Reshaping a minibinder against an MmcQ/YjbR family DNA-binding protein

The binder covered a surface of strands and loops on its target, an MmcQ/YjbR family DNA-binding protein. That surface offered an aromatic patch, an exposed proline, several basic side chains and backbone groups available for hydrogen bonds.

The target's sequence was: MADRPARPADVHEIAASMPHTTKVEGPKGNAIYQVGGKSFVYFRTPQPDAADPDTGERYPDVIMIWVGSEEDKLALLQDPRSLFFTTDRFTDHPSILLRASRIGGIGVTELTELIQDAWLAQASKRRAQRWLDEQPSASAAPTPRE

The 74-residue minibinder began as: SISIAEFRAERSPRAAEFLAGPDSLEEGAAFLRARLAELGGFPSFDDDDDEAGNRSDLAIFIIELLSDLEEELQ

The two are predicted to dock like this:
Amino acid sequence: MADRPARPADVHEIAASMPHTTKVEGPKGNAIYQVGGKSFVYFRTPQPDAADPDTGERYPDVIMIWVGSEEDKLALLQDPRSLFFTTDRFTDHPSILLRASRIGGIGVTELTELIQDAWLAQASKRRAQRWLDEQPSASAAPTPRE
Amino acid sequence: SISIAEFRAERSPRAAEFLAGPDSLEEGAAFLRARLAELGGFPSFDDDDDEAGNRSDLAIFIIELLSDLEEELQ
Repeated sequence: MADRPARPADVHEIAASMPHTTKVEGPKGNAIYQVGGKSFVYFRTPQPDAADPDTGERYPDVIMIWVGSEEDKLALLQDPRSLFFTTDRFTDHPSILLRASRIGGIGVTELTELIQDAWLAQASKRRAQRWLDEQPSASAAPTPRE
Repeated sequence: SISIAEFRAERSPRAAEFLAGPDSLEEGAAFLRARLAELGGFPSFDDDDDEAGNRSDLAIFIIELLSDLEEELQ
């Protein structure tokens, strides 16, 4: 069955579904999703570092998603769909940027994995391991005896 | 340019409270720059403890607020 195109609302729904997640507000009431006080999804306000290079107009719909490694960031930046980007301000930051208006270029399954990986990168080691242990593949371990 | 009170009125309650002390846009910018300097910038991939994460969230919040405030000063 083909994966449906992602929608901006899916970002909110997936992020809010992760355990121990709180939603807080940025400077203009923009949504920020955190685990243990660490952001893993951040809906940015229009900022000068993320603007149309031809018109100078700031993008109104930038979503920041944390990544777990520089290798993962580089792979997303090199993706031929050209949906993921970074800016000079965030070159070395463990995050990737995308636009809500272009999110339909990825499927909802891929978006889910991206946000789950963001949560895993920002969660404490204990919370991350607990979540991984609770996934269906992790339940194949032998039943413990005490 | 608008006053600092008018600037705060266009912000979320959290941001308005964060910026409640300064009496002018210039003082607001100085306050935000000082707070950002205390944080030491963004965490990198090598800074993955809880304090680094808290600094990252606060730094991004401050940078967004400061960027908008500095635009009003120009």

The binder's fourth helix set I60 against target Y42 and W66, and F61 and L65 against target P27. Binder S12 held the backbone around that proline, while F42 and F45 reached from a binder loop to the region around target H93.

Every structure and binding change here was computed, and none was observed experimentally. Each variant was made from the best design so far, the baseline, and compared with it.

The first swap, D49→I in a binder loop, scored level with the baseline. The aspartate had only grazed target K38, and isoleucine added equally faint contacts with target A121 and Q122. Binder S67 gained a hydrogen bond to target R58, but the swap was not kept.

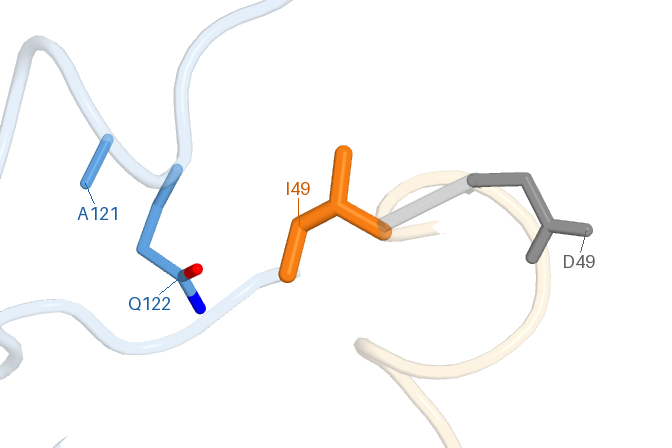
D49→I is shown with the old side chain in gray, the new one in orange, and target A121 and Q122 in blue. In every panel, a dashed line is a polar contact in that particular model; the description keeps to bonds found in a majority of the models.

P13→K, in the binder's second helix, gave a large predicted loss. Proline had made only glancing contact with target E25, and the variant could not be placed reliably, so contacts did not explain the result. Proline's rigidity may have helped shape this segment.

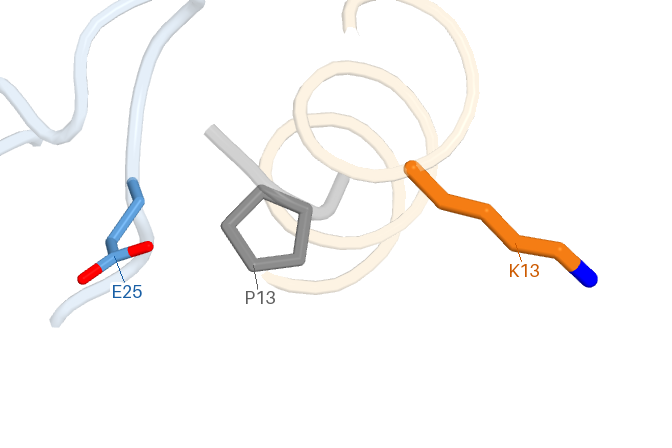
P13→K is shown near target E25, with the variant laid onto the baseline's pose.

On the binder's fourth helix, N54→F was predicted to impair binding. Asparagine had brushed target G36, G37 and K38, whereas phenylalanine found no lasting partner. Binder I2 and F7 gained contact with target P27, but binder S12 lost its hydrogen bonds to the backbone there, perhaps a poor trade.

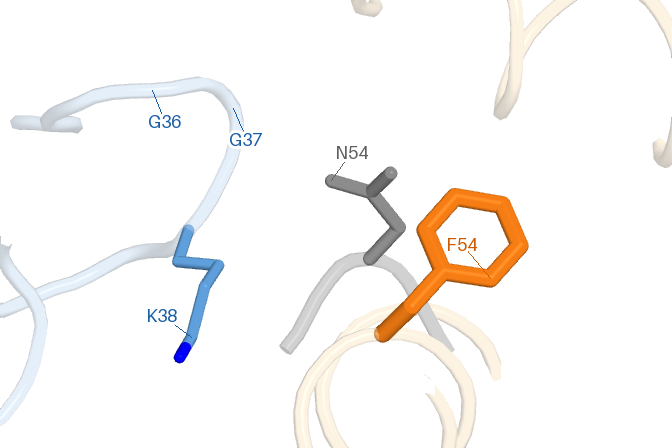
N54→F is shown with target G36, G37 and K38.

Together, the binder swaps A15→M and D57→W scored below the baseline. Methionine still rested against target P27. Tryptophan exchanged aspartate's hydrogen bond to target S39 for packing against target I32 and S39 and a bond to the target's G37 backbone. Binder R14 also let go of target E25. Neither swap could be blamed separately.

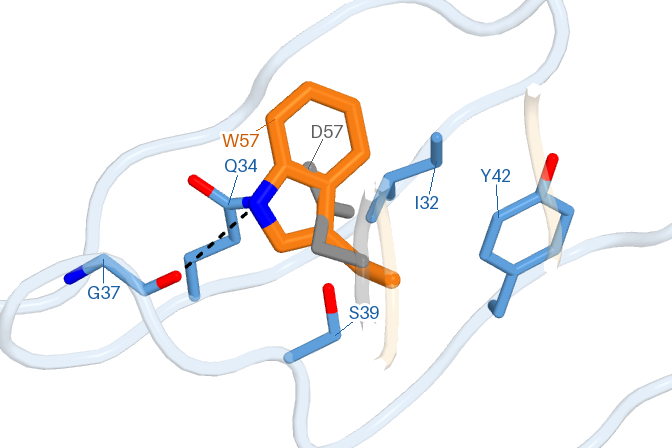
D57→W is shown with target I32, Q34, G37, S39 and Y42.

E64→L, on the binder's fourth helix, brought a predicted loss. Glutamate had formed a salt bridge with target R44 and hydrogen bonds to target Y42 and the T45 backbone. Leucine preserved only the packing against target Y42 and Q47, which suggested that this site needed a polar partner.

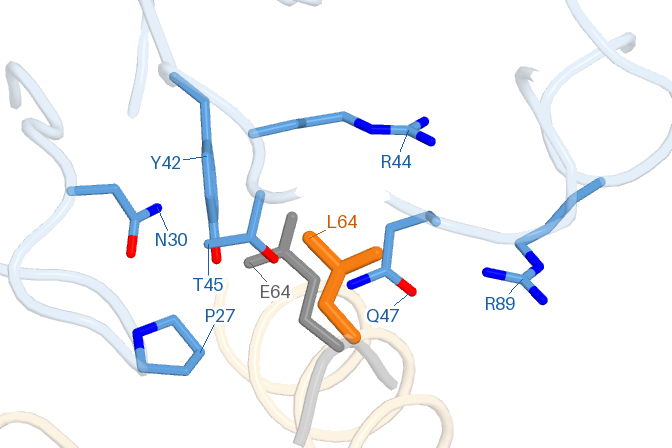
E64→L is shown among target residues including Y42, R44, T45 and Q47.

The binder swap I60→F was predicted to impair binding. Isoleucine had sat against target Y42 and W66, and phenylalanine also reached target M64, F90 and H93. New hydrogen bonds appeared elsewhere too, so the contacts gave no clear reason for the loss. The rigid ring may have fitted the aromatic patch less comfortably.

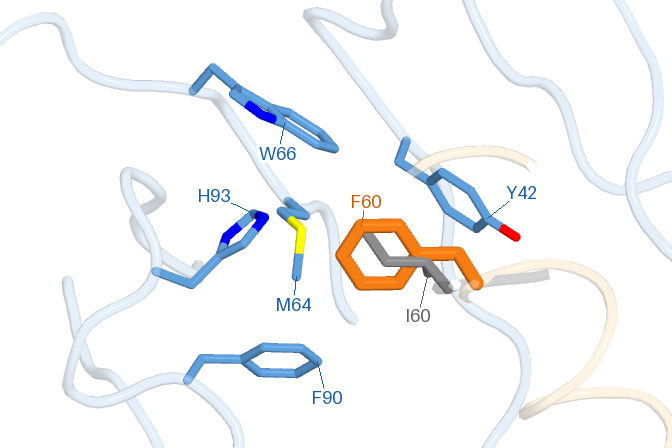
I60→F is shown with target Y42, M64, W66, F90 and H93.

P43→A, in a binder loop, produced a predicted gain and became the baseline. Proline had skimmed target D92, H93 and P94, while alanine made no persistent contact. The benefit was presumably indirect, perhaps from freeing the backbone between binder F42 and F45.

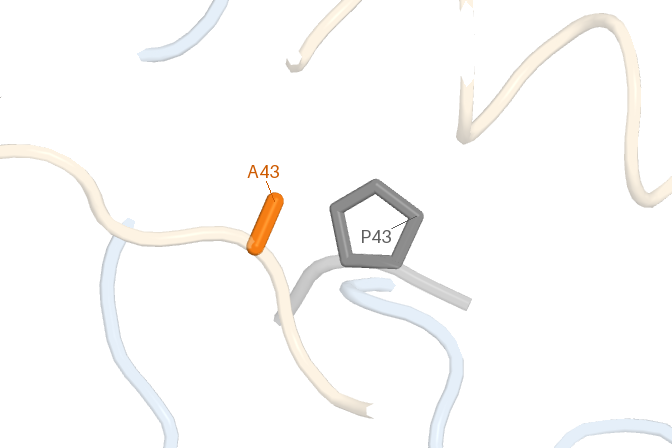
P43→A is shown with the old binder laid onto the new pose and no target residue near enough to draw.

Next door in the binder, F42→S left predicted binding essentially unchanged and was not kept. In this baseline the ring lay against target H93 and P94, and serine gave up that contact. The ring apparently contributed less than its placement suggested.

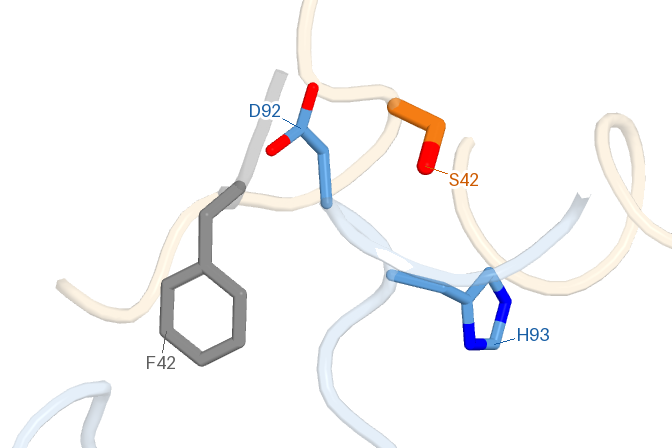
F42→S is shown near target D92 and H93, with the old binder laid onto the new pose.

Back on the binder's fourth helix, S67→T scored above the baseline and was carried forward. Serine had touched target P48, whereas threonine lay against target Q47 and hydrogen-bonded to it. Binder E64 traded its contact with that glutamine for a hydrogen bond to target T45, and binder D68 gained a salt bridge with target K28. Threonine's extra methyl group may have helped orient its hydroxyl within this polar network.

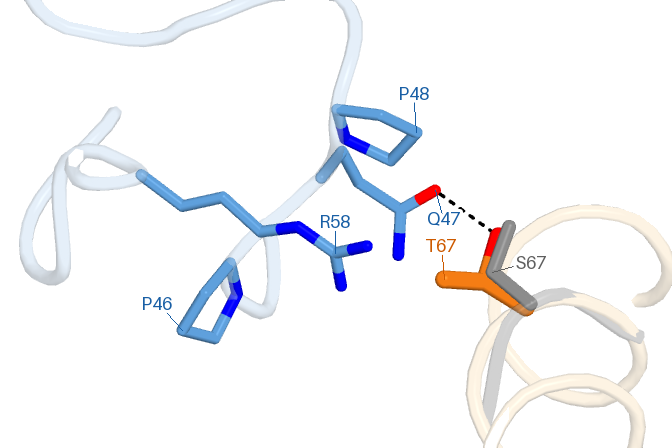
S67→T is shown with target P46, Q47, P48 and R58, with the old binder laid onto the new pose.

The binder swap L65→R scored far below the baseline. Arginine still met target P27, as leucine had, but binder S12 lost its hydrogen bonds to the target's G26 and P27 backbone. A long, charged side chain probably suited this nonpolar contact poorly.

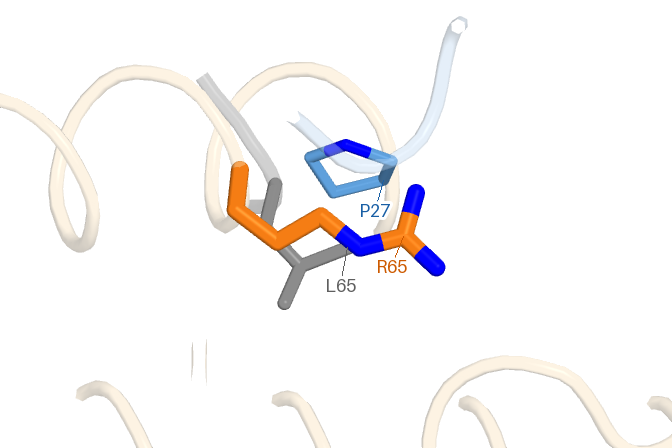
L65→R is shown beside target P27.

D50→E in the binder made no appreciable difference to predicted binding, so aspartate stayed. It had formed a salt bridge with target K38, which the longer glutamate scarcely contacted. That bridge seemed to be worth little.

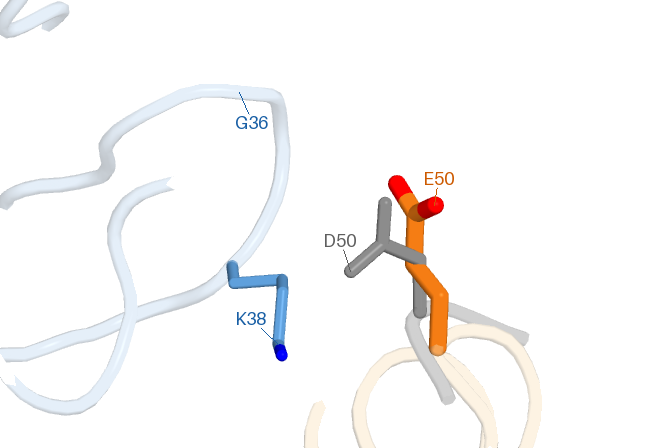
D50→E is shown with target G36 and K38.

N54→R and D71, the latter from the swap E71→D, were together predicted to improve binding, and both entered the binder's baseline. Where asparagine had made only faint contact, arginine lay against target G37 and hydrogen-bonded to the target's G36 backbone, a bond phenylalanine's side chain could not have made. Aspartate preserved the salt bridge with target R58. Binder R11 also left the like-charged target K28 and settled against target P27. Neither swap was tested alone, so the credit stayed with the pair.

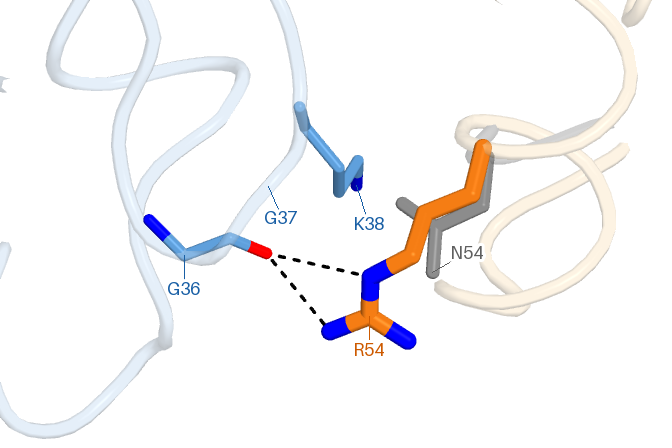
N54→R is shown with target G36, G37 and K38.

Combining S12→R with F42→M in the binder caused a large predicted loss. Methionine retained the ring's contacts with target R89, F90 and H93, but arginine lost serine's hydrogen bonds to target G26 and P27. Binder R11, R14 and A15 also lost their hold on that stretch, although binder R8 gained a salt bridge with target E25. This pointed toward S12→R as the cause without isolating it.

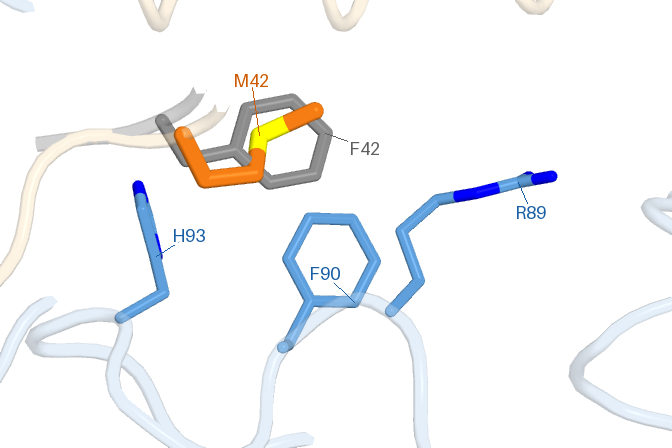
F42→M is shown with target R89, F90 and H93.

A binder carrying F42→L and I60→F scored below the baseline. Leucine kept target F90 but lost target R89 and H93. The new phenylalanine reached that histidine, while binder S56 lost its hydrogen bond to it. Fresh loop contacts with target D92 did not compensate. Since I60→F had already scored lower alone, it plausibly contributed again.

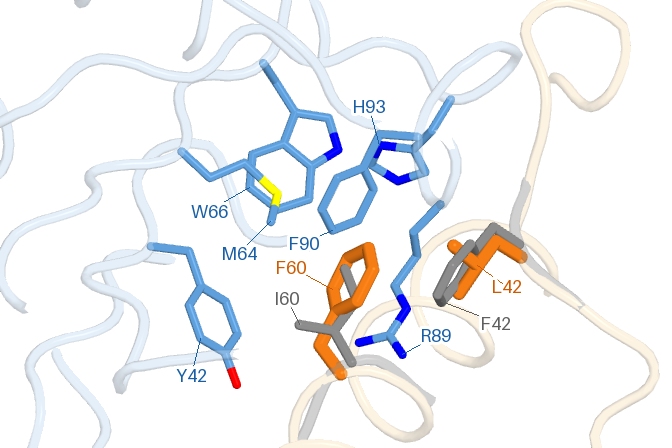
I60→F and F42→L are shown with target Y42, M64, W66, R89, F90 and H93.

Near the binder's C-terminus, D71→P was predicted to be roughly neutral and was not adopted. Proline removed the salt bridge with target R58, and binder I63 lost contact with target R89. The bridge appeared dispensable, and a helix-breaking residue may have mattered little so near the chain's end.

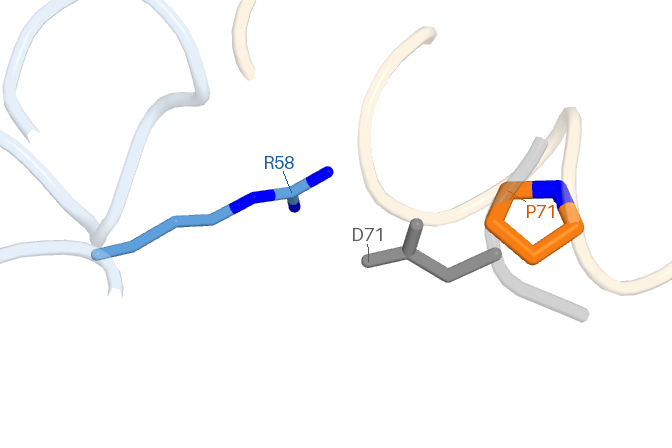
D71→P is shown with target R58.

The binder swaps F61→L and D71→E together gave a predicted loss. Leucine still met target P27, but phenylalanine's contact with target G26 and its backbone hydrogen bond to target Y42 disappeared, as did binder I60's contact with target M64. Glutamate kept the bridge to target R58. Losing the ring seemed the likelier cause, though the swaps were not separated.

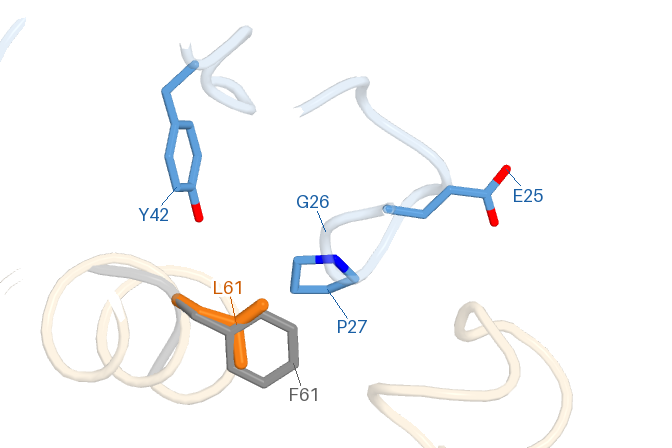
F61→L is shown with target E25, G26, P27 and Y42.

The best design carried P43→A, N54→R, S67→T and E71→D. It scored far above the start, and its interface was modelled with confidence.

Its sequence was: SISIAEFRAERSPRAAEFLAGPDSLEEGAAFLRARLAELGGFASFDDDDDEAGRRSDLAIFIIELLTDLEDELQ

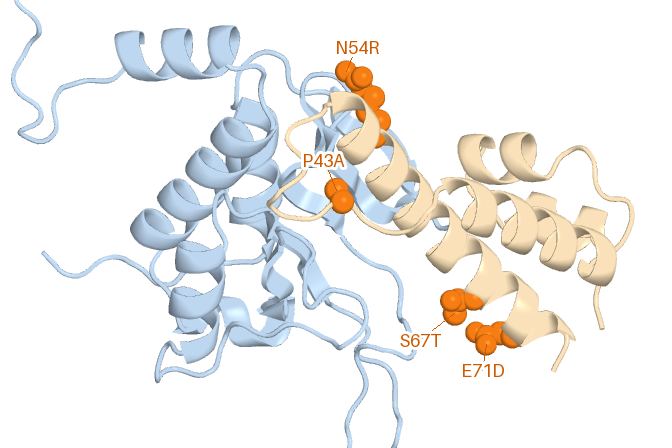
The whole final complex is shown with the target in pale blue, the binder in pale orange, and side chains that differ from the start as orange spheres.

Overall, the predictions favored a binder whose fourth helix matched the target's nonpolar and polar patches. That meant a branched aliphatic I60 against target Y42 and W66, with aromatic F61 and nonpolar L65 around target P27. It also meant an acidic E64 bonding to target Y42 and T45, and threonine at binder position 67 for target Q47. Evidence from paired swaps supported, less directly, a small polar S12 at the target's proline loop, D57 at target S39, and R54 reaching the target's G36 backbone.

In the binder's loop, alanine was favored over proline at position 43, while F45 made broad contact but was never tested. Binder positions 42, 49, 50 and 71 tolerated the single swaps tried. The predictions argued against phenylalanine at binder positions 54 and 60, leucine at 64, arginine at 65 and lysine in place of P13, and they did not reward extra contact for its own sake.